Minibinder variants against a cobalamin B12-binding domain

A tryptophan on a helix is the most distinctive residue of this site, offering a broad aromatic face and a ring NH that can donate a hydrogen bond. It belongs to a cobalamin B12-binding domain-containing protein from Actinomycetes, the target of a 67-residue minibinder. All structures and binding outcomes here were computed by a structure prediction model, and none was measured.

Target sequence: MKILLSGTASDSHTWNLVYLRLFLEERGHDVVALGPCVSPSLLTAACRRHSPDAVVLSSVNGHGYRDASAAVRRLRAEPGLAALPVAVGGKLGAAGRSGEAEAAGLREAGCGAVLGDGADDLEALCAFLAAVRVAA

Starting binder sequence: SRPAYLAEDDWQFLQDGIAEARRRFGEVAARVIRSTLSEMIPNALSPRSLRKFVEEFLEIFERRARQ

Predicted starting complex, target first:
Amino acid sequence: MKILLSGTASDSHTWNLVYLRLFLEERGHDVVALGPCVSPSLLTAACRRHSPDAVVLSSVNGHGYRDASAAVRRLRAEPGLAALPVAVGGKLGAAGRSGEAEAAGLREAGCGAVLGDGADDLEALCAFLAAVRVAA
Amino acid sequence: SRPAYLAEDDWQFLQDGIAEARRRFGEVAARVIRSTLSEMIPNALSPRSLRKFVEEFLEIFERRARQ
């Protein structure tokens, strides 16, 4: 599949994105990598330009729930992008905080998968992408 | 402690990459490359992908150091 891989607006970390790109490429995906610090506006423009089959967002700075929510809501409001599958993963919240309410909010915003940063979460990412492929 | 799925030459390449990052860019760079590889290895990325990560890391860090 063609996957658009992006960091979130407030997150300048890069190595999580390099790692995820290599992970996805090894599994046969065609990856368009946008890098860190991507605004919702840049994300939607890139989705229009590249017409990906799915979007993967990654954040490790602890503000991932907020940033991803803004990005997903913007995609859902854009004509032609409203049904685009989106997964969000990484270290999305501060240590020691429950993420369940924030994850529920992301799902309500239209996110198809909300994942952490462990091995089980990478398996869940693969399952999400496989489900996208079958539905297409 | 070399993971079982990595051959000795692949493991040595990764260790050499960490040492080069330390030599060229300091302990912070060495810590970053080591930490990231420690996350990638349990997810069984191929030796080719691990080597490619080391090469890209050094290239990207070199570019940043010039700025």

In the starting design, binder V32 on helix 2 and F53, F57, I60 and F61 on helix 3 surrounded that tryptophan, target W15. Binder L45, in the connecting loop, lay against target Y19, L22 and F23, while polar contacts reached target T14, Y19, R21 and E26. Each variant was made from, and compared with, the current lead, meaning the best design up to that point.

Variant 1. S49R, on binder helix 3, was predicted to diminish binding. The serine had hydrogen-bonded to target E26. Arginine could in principle pair with that glutamate, but the model could not place this variant reliably, suggesting that a long side chain fitted poorly here.

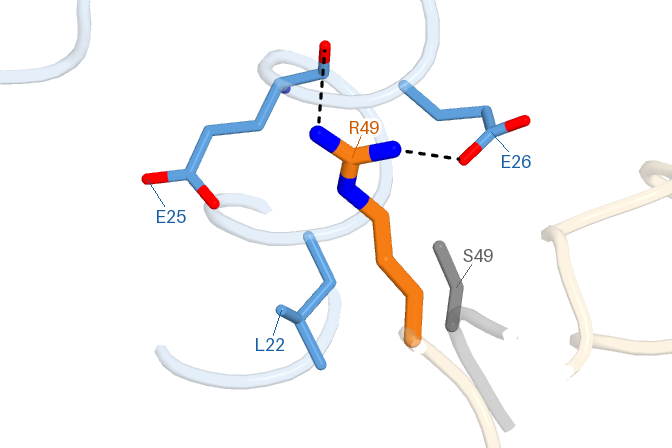
S49R near target L22, E25 and E26, with the old side chain gray, the new one orange and target residues blue. Dashes in these pictures mark polar contacts in a single prediction; the text goes by what most predictions agree on, which may be fewer bonds.

Variant 2. K52N, also on helix 3, had a strongly negative predicted effect. The lysine had rested against target L22, close to the like charge of target R21. No dependable bound structure emerged with asparagine, which probably lacked the hydrocarbon length to cover the leucine.

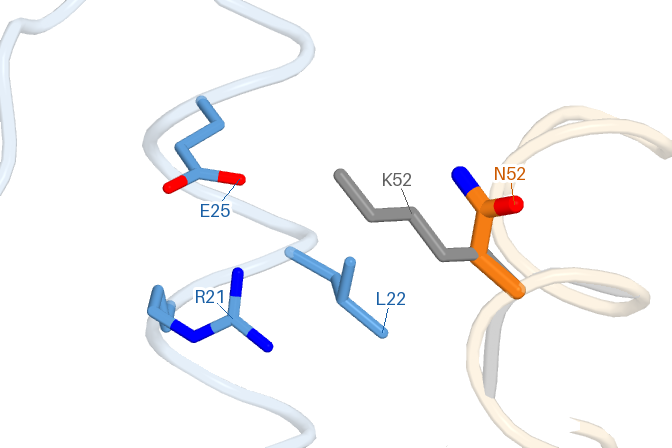
K52N laid onto the earlier design's pose, with target R21, L22 and E25.

Variant 3. K52L left predicted binding about the same. Leucine kept the contact with target L22 and removed the positive charge near R21. Set beside the asparagine result, this suggested that nonpolar contact mattered more here than relief of charge repulsion. The lysine stayed.

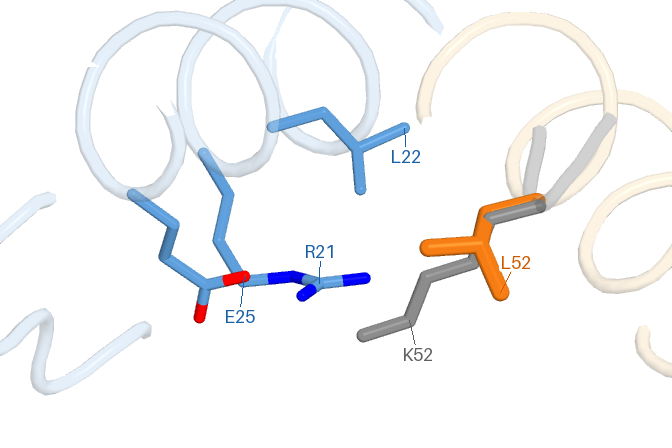
K52L beside target R21, L22 and E25.

Variant 4. F53R made the binder far less likely to bind, by the model. From helix 3, the phenylalanine had touched target W15, V18 and L22. The variant had no trustworthy placement, plausibly because burying a charge in this hydrophobic patch was costly.

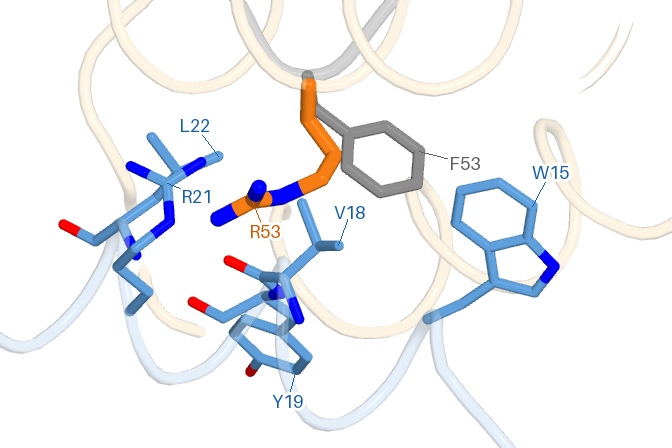
F53R laid onto the earlier design's pose, with target W15, V18, Y19, R21 and L22.

Variant 5. S49Y and F57I together underperformed in silico. Binder S49 had bonded to target E26, and F57 had leaned on target W15, but the new arrangement was uncertain. Either added bulk at 49 or the missing ring at 57 could have been responsible.

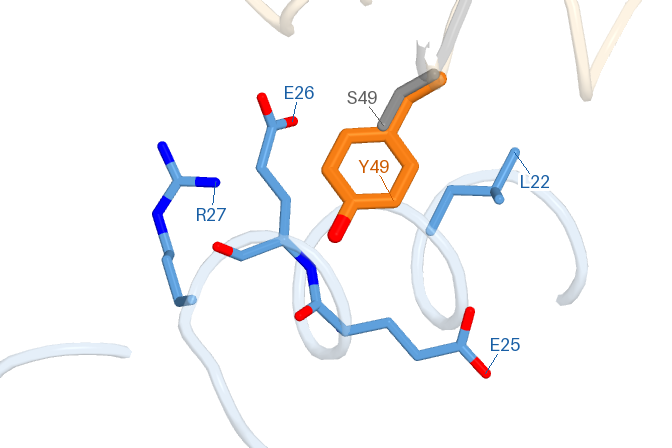
S49Y laid onto the earlier design's pose, with target L22, E25, E26 and R27.

Variant 6. V32E, on helix 2, was predicted to boost binding. Valine had only rested against target W15, whereas glutamate also hydrogen-bonded to it, presumably by accepting from the ring NH. Elsewhere, binder T36 gained contact with W15 and binder N43 lost its hydrogen bond to target Y19. This variant became the current lead.

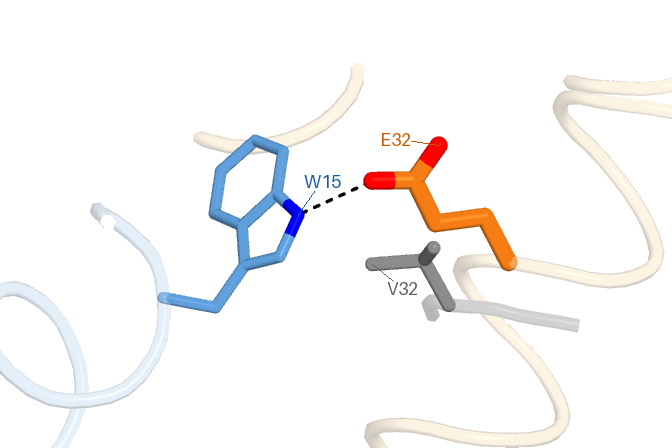
V32E beside target W15.

Variant 7. M40F, on helix 2, had an essentially neutral predicted effect and was not kept. Phenylalanine lay against target W15 and Y19, as methionine did in the current lead, while binder F53 lost contact with target L22. The ring apparently offered no net advantage over the flexible chain.

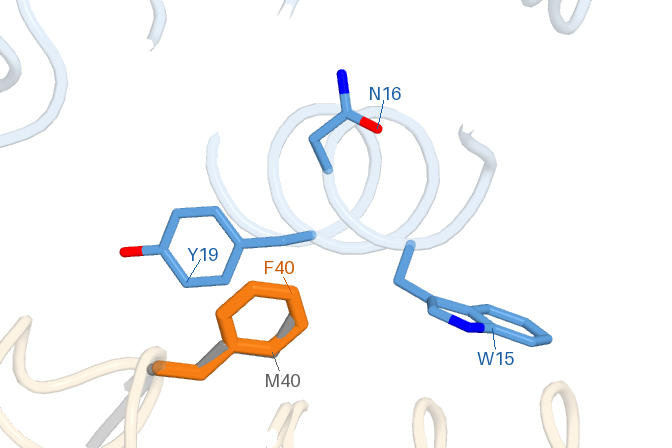
M40F with target W15, N16 and Y19.

Variant 8. K52E with E56L was predicted to diminish binding sharply. Binder K52 had covered target L22, and E56 had formed a salt bridge with target R21. The model found no convincing complex. Leucine could not supply that salt bridge, but glutamate may also have suited L22 poorly, so the causes could not be separated.

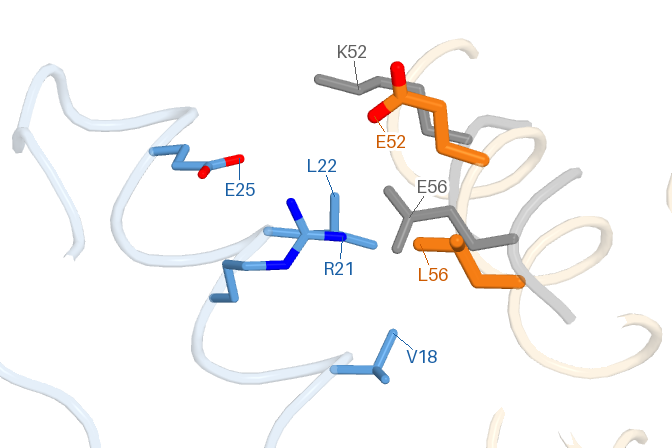
E56L and K52E with target V18, R21, L22 and E25.

Variant 9. S46L, in the binder's loop, underperformed by a wide margin in silico. Serine had hydrogen-bonded to target E26 through both backbone and side chain. The variant could not be positioned with confidence; leucine lacks the hydroxyl, and its bulk may have disturbed the backbone bond too.

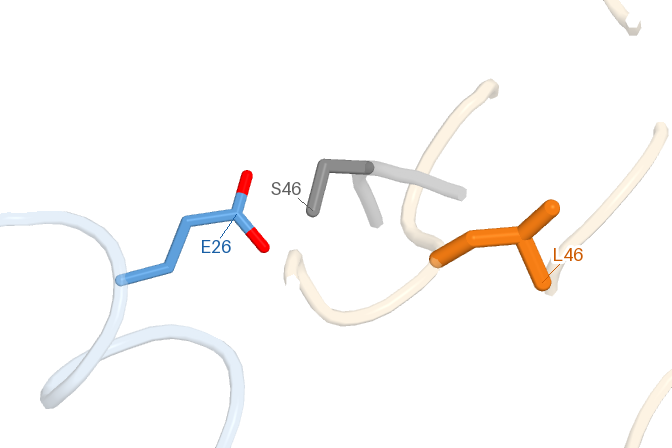
S46L laid onto the earlier design's pose, with target E26.

Variant 10. With A44N, in the same loop, the binder was about as likely to bind, by the model. Alanine had only grazed target Y19, E26 and R27, and asparagine merely brushed E26. Binder N43 regained its hydrogen bond to target Y19 without evident benefit, and the current lead stood.

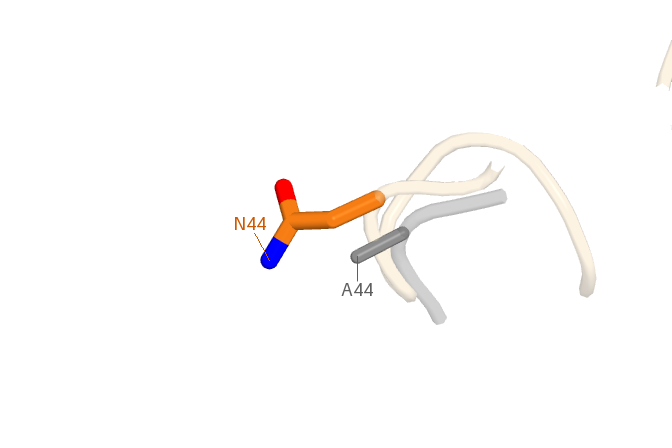
A44N, with no target residue close enough to be drawn.

Variant 11. K52I performed on a par with the current lead in silico and was not kept. Isoleucine maintained contact with target L22, again consistent with a need for nonpolar surface. Binder F53 traded target L22 for Y19, and target W15 lost its hydrogen bond to binder E32 and its contact with F61. The contacts did not explain why these losses cost so little.

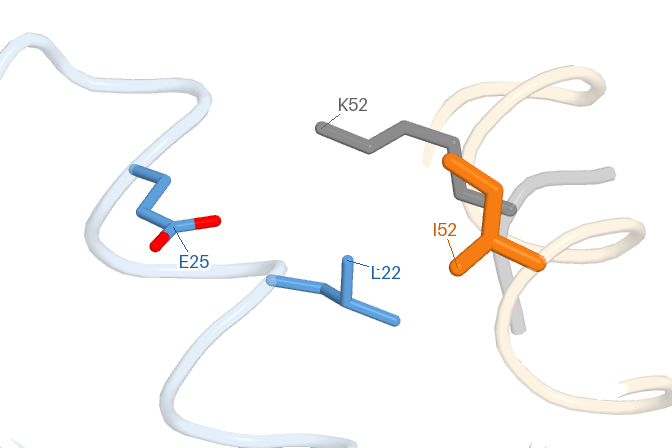
K52I beside target L22 and E25.

Variant 12. A44S was predicted neither to boost nor to diminish binding. Serine settled against target Y19, which alanine had only skimmed, but closer contact from this peripheral position seemed to add little. Alanine was retained.

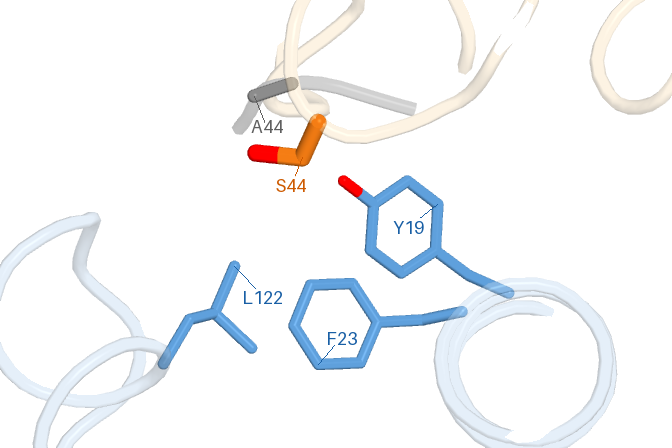
A44S with target Y19, F23 and L122.

Variant 13. P42G, late in helix 2, had a positive predicted effect. Neither residue made lasting contact with the target, but binder N43 recovered its hydrogen bond to target Y19. That bond had also returned with A44N, to no advantage, so replacing the rigid proline may instead have helped by letting the helix end adjust. P42G joined V32E in the current lead.

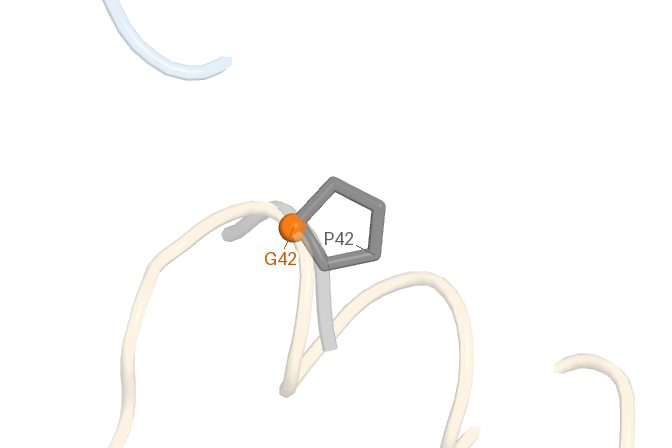
P42G, with no target residue near enough to be shown.

Variant 14. E39W, on helix 2, made binding less likely, by the model. Glutamate had scarcely reached target Y19, whereas tryptophan pressed against Y19 and D117. Meanwhile, binder E32 lost its packing against target W15. The large ring may have gained its contacts at the expense of the fit elsewhere.

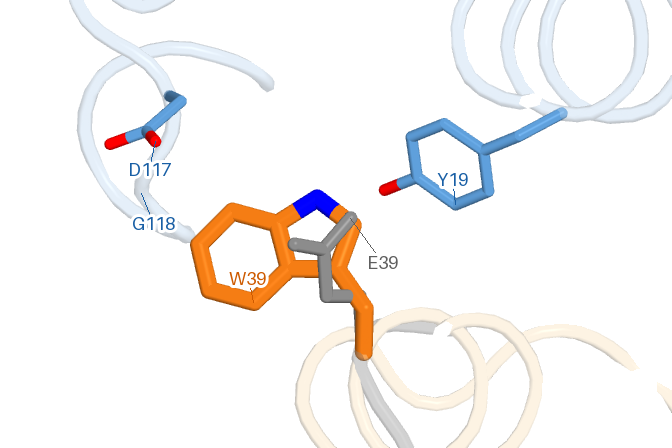
E39W with target Y19, D117 and G118.

Variant 15. For E32N with M40Y, the predicted effect was strongly negative. Asparagine kept the hydrogen bond to target W15 but no longer lay against the ring. Tyrosine preserved methionine's contact with target Y19 and added a hydrogen bond to the W15 backbone, while binder N43 lost its bond to Y19. The shorter chain at 32, the larger one at 40, or both may have spoiled the fit.

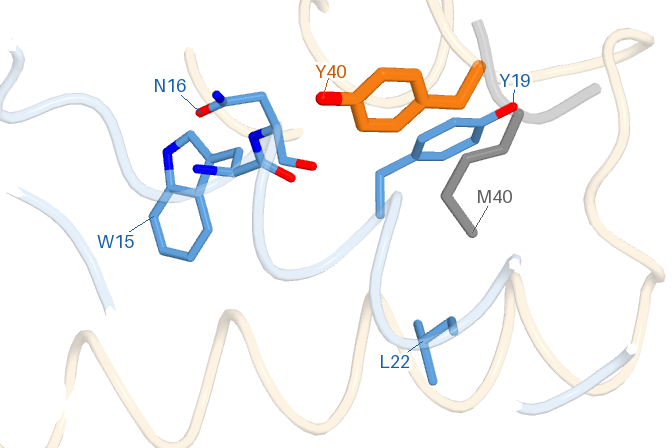
M40Y with target W15, N16, Y19 and L22.

Variant 16. N43Q on helix 2 with F61S on helix 3 greatly outperformed the current lead in silico. Glutamine stayed against target A119 and L122 but gave up the hydrogen bond to Y19, and serine hardly reached target W15, where phenylalanine had rested. Binder T36 and E39 gained packing against target Y19, as did binder L45 against target E26. The interface may have settled more snugly, though neither change could be credited alone. Both were carried forward.

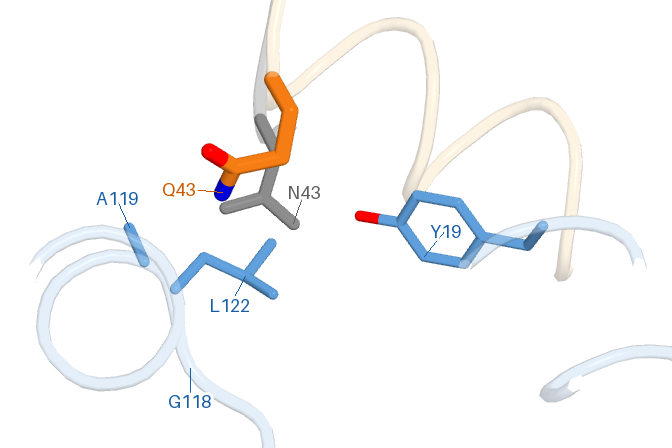
N43Q with target Y19, G118, A119 and L122.

Variant 17. E39D made no appreciable difference to predicted binding. Aspartate lay against target Y19 as glutamate had, with the same charge, so the extra methylene appeared unimportant. The current lead kept E39.

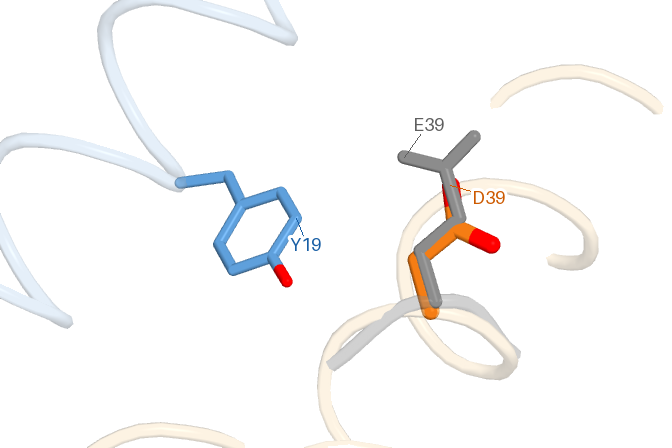
E39D beside target Y19.

Variant 18. E32Q roughly matched the current lead in silico and was not adopted. Glutamine preserved both the hydrogen bond and the packing with target W15. This implied that glutamate's length and acceptor oxygen mattered more than its charge.

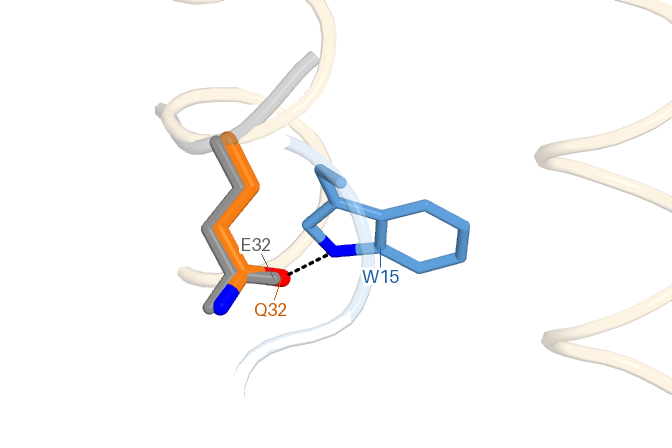
E32Q beside target W15.

Variant 19. E32F left the binder much less likely to bind, by the model. Phenylalanine still touched target W15 but could not make the hydrogen bond. Binder T36 and L45 also lost contact with target Y19, and binder F53 with W15, suggesting that the bulky ring disturbed the wider interface.

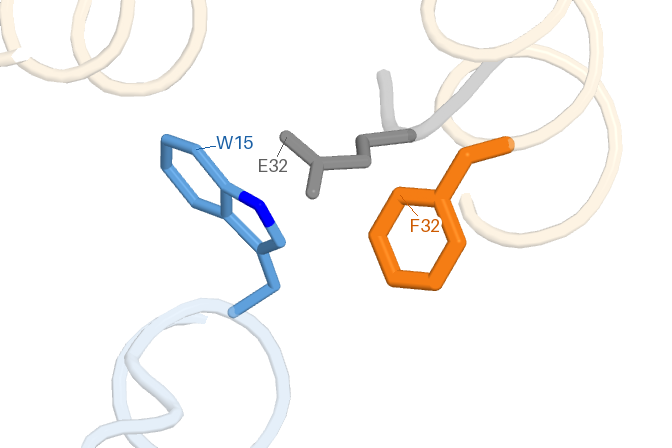
E32F beside target W15.

The best design overall was variant 16, carrying V32E, P42G, N43Q and F61S. It far outperformed the starting design in silico, and its interface was predicted with confidence.

Final binder sequence: SRPAYLAEDDWQFLQDGIAEARRRFGEVAAREIRSTLSEMIGQALSPRSLRKFVEEFLEISERRARQ

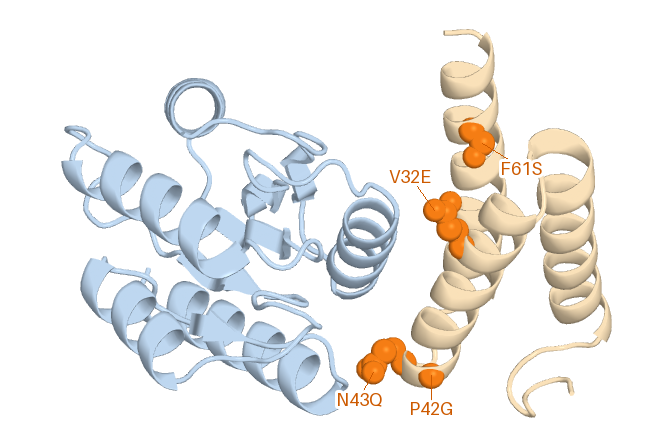
The final complex, with the target pale blue, the binder pale orange and the side chains that differ from the start as orange spheres.

Against this target, the predictions favored a hydrophobic center bordered by well-fitted polar groups. Binder F53, F57 and I60 covered target W15, with F53 also reaching V18 and L22, while binder T36, E39, M40 and L45 gathered around target Y19. Binder position 32 did best with glutamate or glutamine, long enough to lie against W15 while accepting its hydrogen bond. Position 52 suited side chains that offered hydrocarbon surface to target L22, namely lysine, leucine or isoleucine.

At the border, the predictions favored keeping the small serines at binder 46 and 49 beside target E26, and the best design retained the salt bridge from binder E56 to target R21. Glycine was preferred to proline at 42, and Q43 with S61 was favored as a pair. Position 44 tolerated small polar replacements. The changes to avoid, by the model, were arginine at 53, asparagine at 52, bulky residues at 32, 39, 46 or 49, and the pairs K52E with E56L and E32N with M40Y.